The target is the divalent-cation tolerance protein CutA.

Target sequence: MKNIIIFITTGSKKEAEVIARDLVGKRLAACVSILPSVESVYTWKGRIQASKECLLIAKTEDRLFLKVEKAVKRLHSYECPEIVAFQLSKGSADYMRWIKESTGD

Starting nanobody, numbered sequentially along the chain: QVQLVESGGGLVQAGGSLRLSCAASGFISSRAARYWYRQAPGKEREWVAAIFGVDSTTEYADSVKGRFTISRDNAKNTVYLQMNSLKPEDTAVYYCYVHLRGEYWGQGTQVTVSA

Structure prediction before any mutation:
Amino acid sequence: MKNIIIFITTGSKKEAEVIARDLVGKRLAACVSILPSVESVYTWKGRIQASKECLLIAKTEDRLFLKVEKAVKRLHSYECPEIVAFQLSKGSADYMRWIKESTGD
Amino acid sequence: QVQLVESGGGLVQAGGSLRLSCAASGFISSRAARYWYRQAPGKEREWVAAIFGVDSTTEYADSVKGRFTISRDNAKNTVYLQMNSLKPEDTAVYYCYVHLRGEYWGQGTQVTVSA
Repeated sequence: MKNIIIFITTGSKKEAEVIARDLVGKRLAACVSILPSVESVYTWKGRIQASKECLLIAKTEDRLFLKVEKAVKRLHSYECPEIVAFQLSKGSADYMRWIKESTGD
Repeated sequence: QVQLVESGGGLVQAGGSLRLSCAASGFISSRAARYWYRQAPGKEREWVAAIFGVDSTTEYADSVKGRFTISRDNAKNTVYLQMNSLKPEDTAVYYCYVHLRGEYWGQGTQVTVSA
């Protein structure tokens, strides 16, 4: 059983807060940290663009990724939102156990 | 190119009601979050209400909870703010807003609540 973190980017902090509460309330994430101000740099229509966004870091179990994605997409403003996962190769044992106890049913 | 136009502002006595509309031109996804902000004279612009996602989840500032209702009609690309039990403190220019990898603001509509 592996734990993951999931990066989710939103355009506004209010959207990030709504998504974070939804994921925790549904036990789809043990915790969601919100970085309220990131600058995203990308190419759009052949030009380099920058925009202010918020980054959510959700801590959850690998098996829950698709449920997290579905829940996020129901609330998210973007048609193709950033929802990407990283496996936690190591973590403190009590914290890793807490994640599993706080997710799922 | 997205343009937002607010309407429905005006002068109303305390305890009265107004309904604001925000029509959008240009493409906005039906899932895009829609927001209302307001700015009173001499104050910073503050968030009032938002409607999110395909389920139309709503959120409100504490100062307007129970009095204001945000809704939308995706077929008309329009968002509404029903404002009931208006107070003089609600006097402000009201702006609609959307964020789609860039900020888009309307020009605003004046709401004035007299004592």

Every gain, loss or tie described here is a computed estimate, as is every structure, and none has been measured.

## Mutant 1: position 31

What happens when the binder's arginine 31, in CDR1, changes to glutamine?

Result: The change is predicted to be helpful. Arg31 forms a salt bridge with the target's Glu79 and lies along Ser77 and Tyr78. Glutamine gives these up but keeps the hydrogen bonds to the backbone of target Lys73 and His76. The binder's Ala32 now meets target Ser77, and its Arg101 bonds to the backbone of target Cys80. A shorter side chain may let the loops settle closer. This mutant becomes the parent.

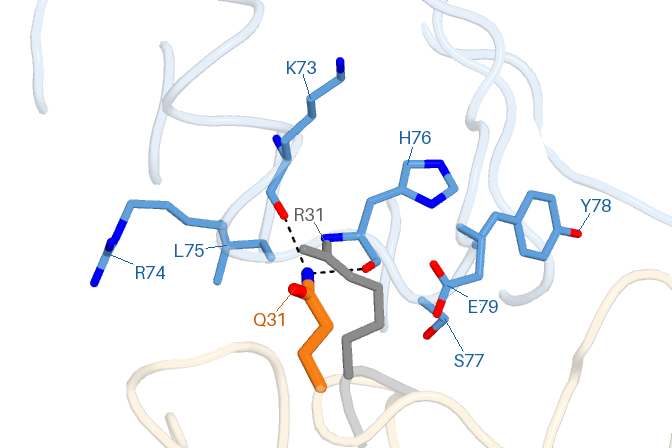
Arginine 31 to glutamine beside target Lys73 through Glu79, with the old side chain gray, the new one orange and target residues blue. Here and below, any dashes link polar atoms that lie close in one sampled model; the discussion ignores those that don't recur across predictions.

## Mutant 2: position 99

How does the parent respond to changing histidine 99, in CDR3, to asparagine?

Result: The change is predicted to be harmless, with no clear gain. Asparagine still touches target Gly11 and bonds to its backbone, but loses histidine's bond to the Lys52 backbone. The binder's Arg101 also loses hydrogen bonds to target Tyr42 and Cys80. The parent stays.

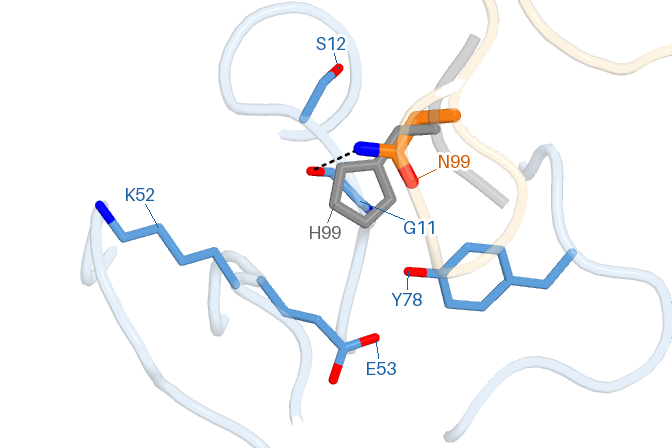
Histidine 99 to asparagine near target Gly11, Lys52 and Tyr78.

## Mutant 3: positions 32 and 99

What if alanine 32 changes to proline in CDR1, and histidine 99 to phenylalanine?

Result: The pair is predicted to destabilize the complex and is set aside. Proline withdraws from target Ser77. Phenylalanine rests against target Gly11, Glu53 and Tyr78, but its nonpolar ring cannot make histidine's hydrogen bonds. Either loss could be responsible.

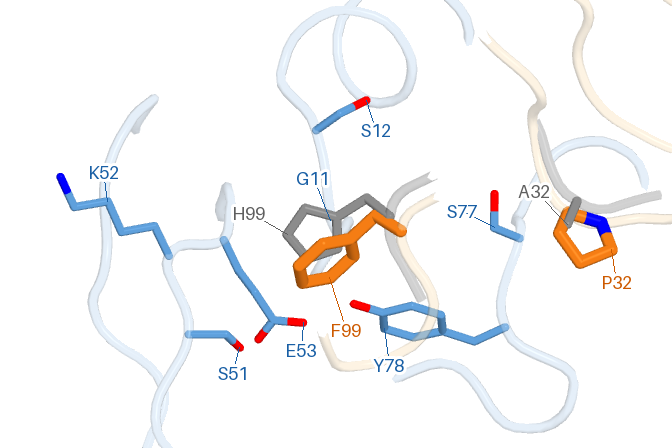
Alanine 32 to proline and histidine 99 to phenylalanine, with target Gly11, Glu53, Ser77 and Tyr78.

## Mutant 4: position 53

What follows from changing glycine 53, in CDR2, to arginine?

Result: This is predicted to be very harmful, and the model cannot place the binder reliably. Gly53 only grazes target Arg74 and Leu75. There may be no room for a side chain, or the loop may need glycine's backbone freedom.

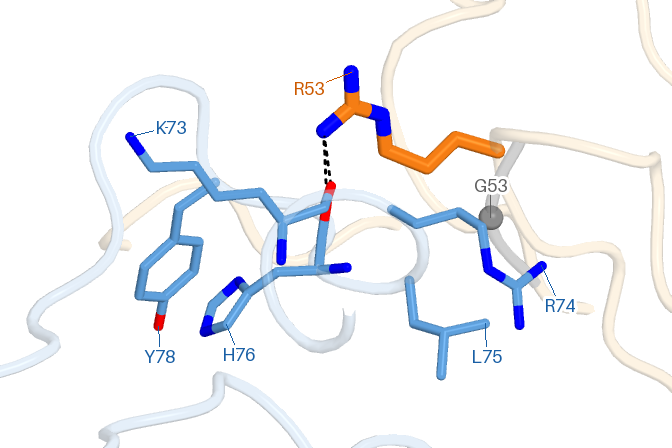
Glycine 53 to arginine near target Arg74 and Leu75.

## Mutant 5: positions 27 and 33

Within CDR1, what do phenylalanine 27 to leucine and alanine 33 to proline do together?

Result: They are predicted to destabilize the complex severely, leaving no dependable binding arrangement. Phe27 hardly reaches target Glu79, whereas Ala33 hydrogen-bonds through its backbone to target Ser77. Proline lacks a backbone NH, which makes it the likelier cause, though neither change is tested alone.

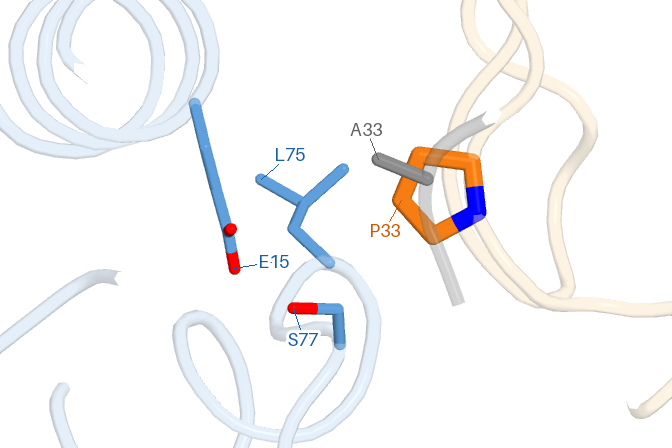
Alanine 33 to proline near target Glu15, Leu75 and Ser77.

## Mutant 6: position 53

How does the binder fare with glycine 53 changed to phenylalanine?

Result: A strongly harmful effect is predicted, and the binder's position becomes uncertain. The ring carries no charge, so repulsion from target Arg74 cannot explain both this mutant and the arginine one. Crowding or loop strain could.

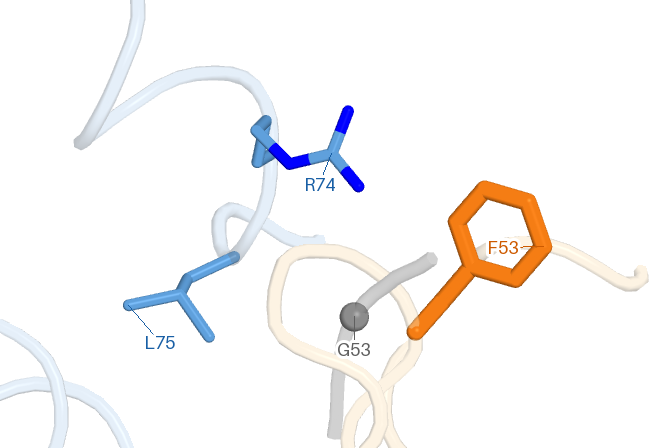
Glycine 53 to phenylalanine, overlaid on the parent's pose, beside target Arg74 and Leu75.

## Mutant 7: position 52

What is the effect of changing phenylalanine 52, in CDR2, to glutamine?

Result: The change is predicted to destabilize the complex greatly, and no trustworthy docking emerges. Phe52 covers Lys14, Glu15 and Val18 on a target helix. Its flat ring suits valine and the hydrocarbon stems of the charged residues, a fit that flexible, polar glutamine probably cannot reproduce.

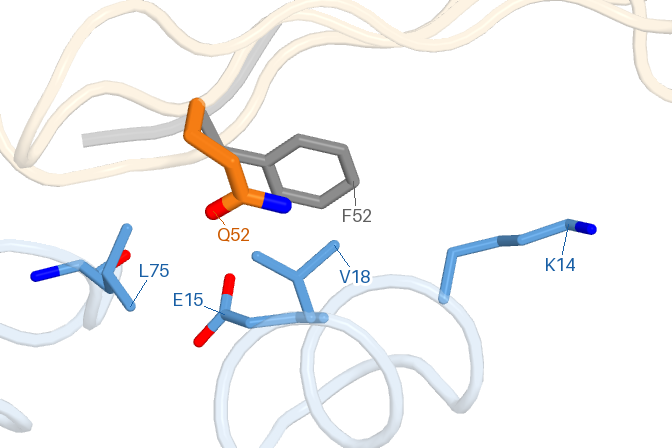
Phenylalanine 52 to glutamine, overlaid on the parent's pose, with target Lys14, Glu15 and Val18.

## Mutant 8: positions 52 and 54

And if phenylalanine 52 changes to tyrosine while valine 54 changes to isoleucine?

Result: Together they are predicted to be harmless. Tyrosine covers the same helix patch, and isoleucine keeps both valine's contact and its backbone hydrogen bond with target Arg74. The binder's Ala32 and Arg101 lose their links to target Ser77 and Tyr42, respectively. With no clear gain, the parent stays.

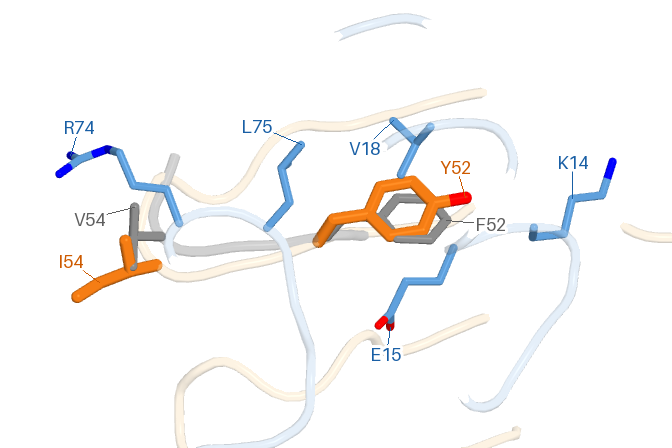
Phenylalanine 52 to tyrosine and valine 54 to isoleucine, with target Lys14, Glu15, Val18 and Arg74.

## Mutant 9: positions 29 and 102

What comes of serine 29 to proline in CDR1, combined with glycine 102 to arginine in CDR3?

Result: The combination is predicted to stabilize the complex. Both old residues only skim the target. Now proline meets target Glu79, and arginine lies against target Trp44, whose ring is a good partner for a flat, positive group. The binder's Arg101 trades a backbone bond to target Tyr42 for one to Ser51, while its Gln31 gains contact with target Arg74 and loses the bond to Lys73. The credit cannot be divided, and both changes enter the parent.

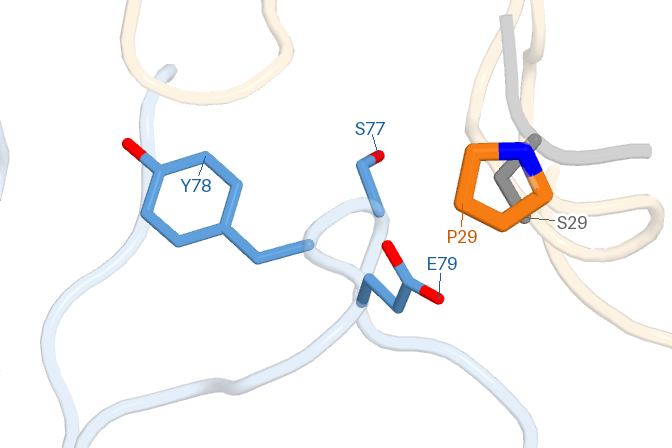
Serine 29 to proline near target Ser77, Tyr78 and Glu79.

## Mutant 10: position 32

What does alanine 32 to proline do on its own?

Result: It is predicted to be very harmful. Position 32 again pulls away from target Ser77. The binder's Phe27, Gln31 and Leu100 lose contact with target Glu79, Arg74 and Ser77, respectively. New contacts elsewhere do not compensate, suggesting that proline distorts CDR1.

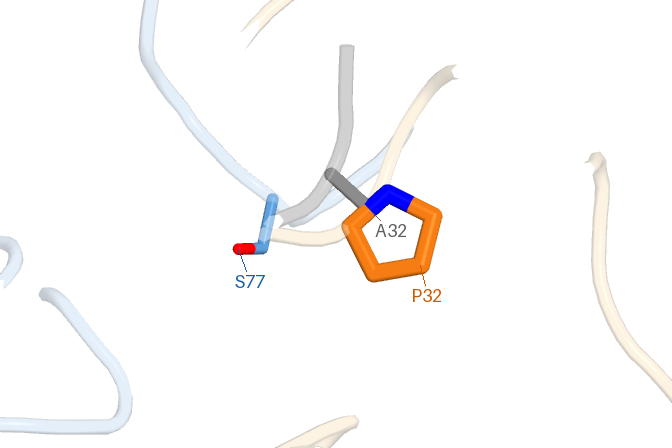
Alanine 32 to proline beside target Ser77.

## Mutant 11: position 101

What happens when arginine 101, in CDR3, changes to leucine?

Result: The complex is predicted to be destabilized, so arginine stays. Leucine keeps the contacts with target Tyr42 and Tyr78 and the backbone bond to Ser51. Only the salt bridge to target Glu53 disappears, which suggests that the charge matters.

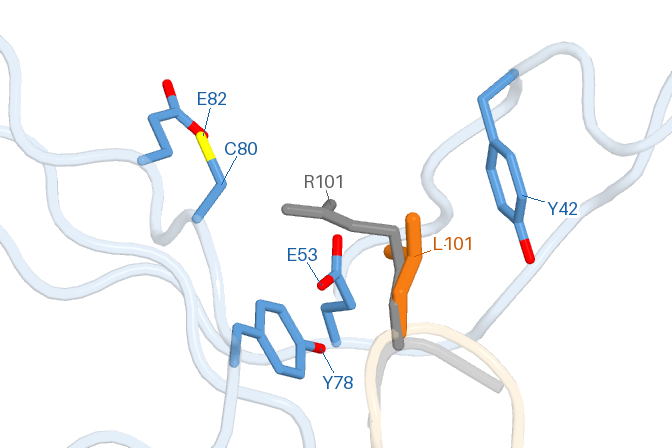
Arginine 101 to leucine among target Tyr42, Glu53 and Tyr78.

## Mutant 12: positions 29 and 33

How do proline 29 to glutamate and alanine 33 to serine affect the parent?

Result: Severe destabilization is predicted, with no reliable placement of the binder. Glutamate brings negative charge near target Glu79, while serine adds a hydroxyl where the binder's backbone bonds to target Ser77. Repulsion, crowding or both may be involved.

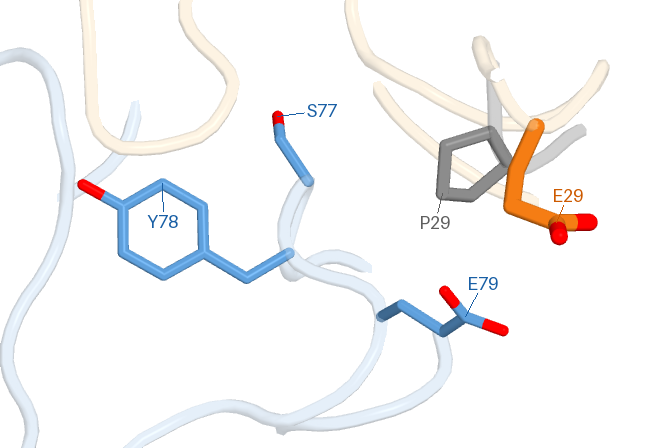
Proline 29 to glutamate, overlaid on the parent's pose, near target Ser77, Tyr78 and Glu79.

## Mutant 13: position 99

With Pro29 and Arg102 in the parent, what does histidine 99 to asparagine do?

Result: This time it is predicted to be helpful, and it joins the parent. Here histidine touches target Gly11 and Tyr78 and bonds to the Lys52 backbone. Asparagine instead touches Gly11 and bonds to that residue's backbone. Unlike in mutant 2, the binder's Arg101 loses nothing, which may explain the difference. A change that ties in one background can deserve another try.

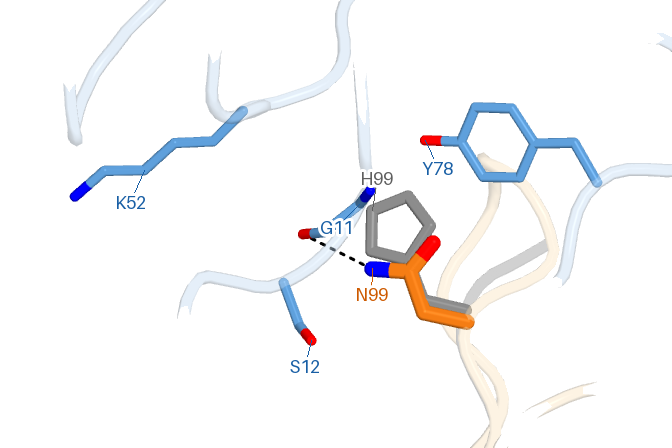
Histidine 99 to asparagine with target Gly11, Ser12, Lys52 and Tyr78.

## Mutant 14: position 31

What if glutamine 31 changes to serine?

Result: The swap is predicted to be harmless. Serine keeps the contact with target Arg74 and the bond to the His76 backbone, and also touches Leu75. A short hydrogen-bond donor seems sufficient, but offers no clear advantage, so Gln31 stays.

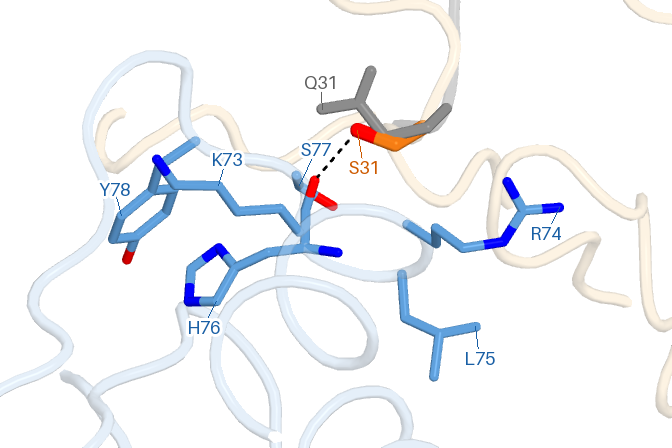
Glutamine 31 to serine beside target Arg74, Leu75 and His76.

## Mutant 15: positions 29 and 99

What follows from proline 29 to aspartate together with asparagine 99 to serine?

Result: These changes are predicted to be highly harmful. Pro29 only brushes target Ser77 and Glu79 in this parent, and aspartate makes no lasting contact. Serine stays against target Gly11 but loses the hydrogen bond. The binder's Gln31, Leu100 and Arg101 also lose packing. An acid near target Glu79 is again suspect, but again it is not tested alone.

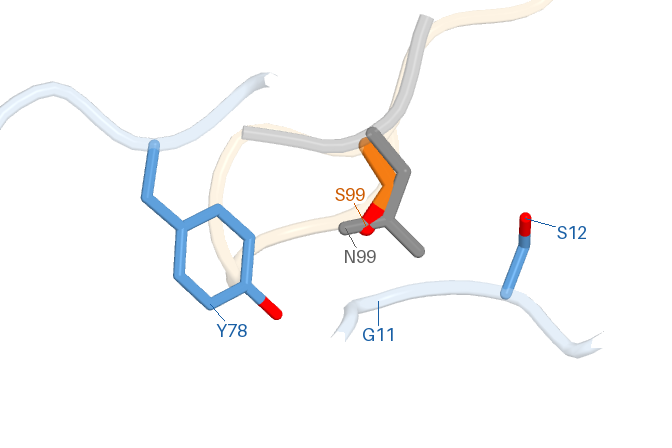
Asparagine 99 to serine near target Gly11, Ser12 and Tyr78.

## Mutant 16: position 53

What about changing glycine 53 to asparagine?

Result: This too is predicted to destabilize the complex greatly, leaving the binding mode unresolved. Asparagine is smaller than arginine or phenylalanine and often substitutes for glycine in turns. The spot beside target Arg74 and Leu75 may simply be too tight.

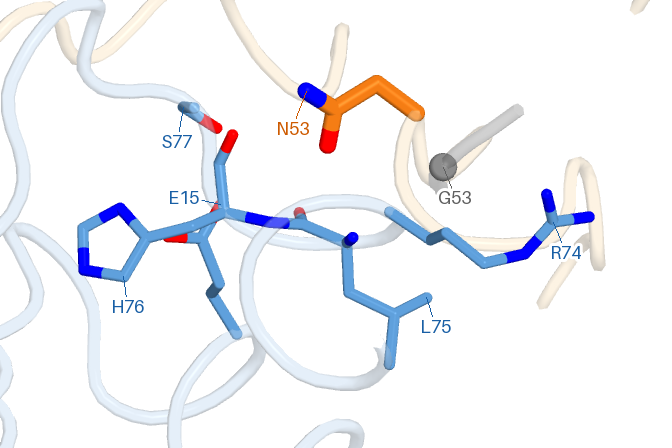
Glycine 53 to asparagine, overlaid on the parent's pose, near target Arg74 and Leu75.

## Mutant 17: position 35

How does tyrosine 35 to proline, at the end of CDR1, turn out?

Result: The prediction is that it is very harmful. Tyrosine's hydrogen bond to target Ser12 vanishes, and proline finds no stable partner. The binder's Leu100 and Arg101 also lose packing against target Ser77 and Glu53, respectively, so proline may disturb the fold supporting CDR3.

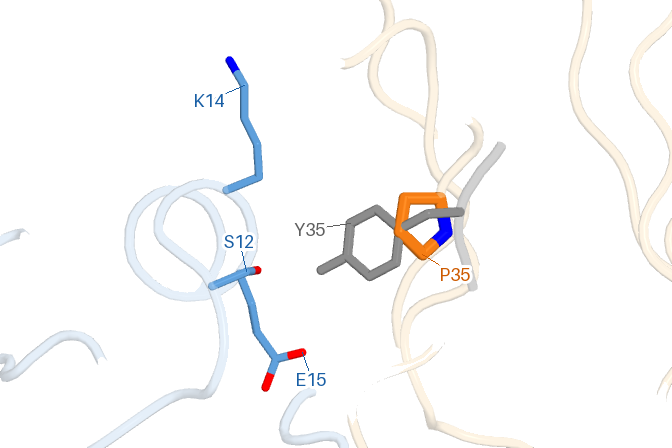
Tyrosine 35 to proline near target Ser12, Lys14 and Glu15.

## What CutA wants from a binder

The best design is mutant 13, which carries Pro29, Gln31, Asn99 and Arg102. It is predicted to form a far more stable complex than the starting nanobody, with a confidently modelled interface.

Final sequence: QVQLVESGGGLVQAGGSLRLSCAASGFIPSQAARYWYRQAPGKEREWVAAIFGVDSTTEYADSVKGRFTISRDNAKNTVYLQMNSLKPEDTAVYYCYVNLRREYWGQGTQVTVSA

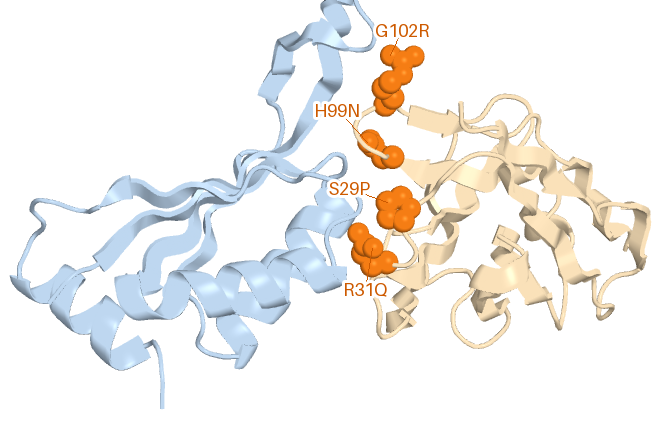
The final complex, with the target pale blue, the binder pale orange and side chains that differ from the start as orange spheres.

In CDR1, the predictions favor a neutral hydrogen-bond donor at 31 for the target's His76 backbone, alanines at 32 and 33 against target Ser77, and Tyr35 bonded to target Ser12.

In CDR2, they favor an aromatic ring at 52 over target Lys14, Glu15 and Val18, glycine at 53, and valine or isoleucine at 54 against target Arg74. The binder's Asp55 and Glu59 pair with target Arg74 and Arg21, and its framework Trp47 meets target Lys14, though no mutant tests these.

In CDR3, they favor Asn99 bonded to the target's Gly11 backbone and a positive charge at 101 for target Glu53. Arg102, which arrives together with Pro29, lies against target Trp44 and bonds to Gln49.

The predictions argue against a side chain at binder position 53, losing the ring at 52 or the charge at 101, and proline at 32 or 35. Changes at 33 and acids at 29 also look risky, though they are seen only in pairs.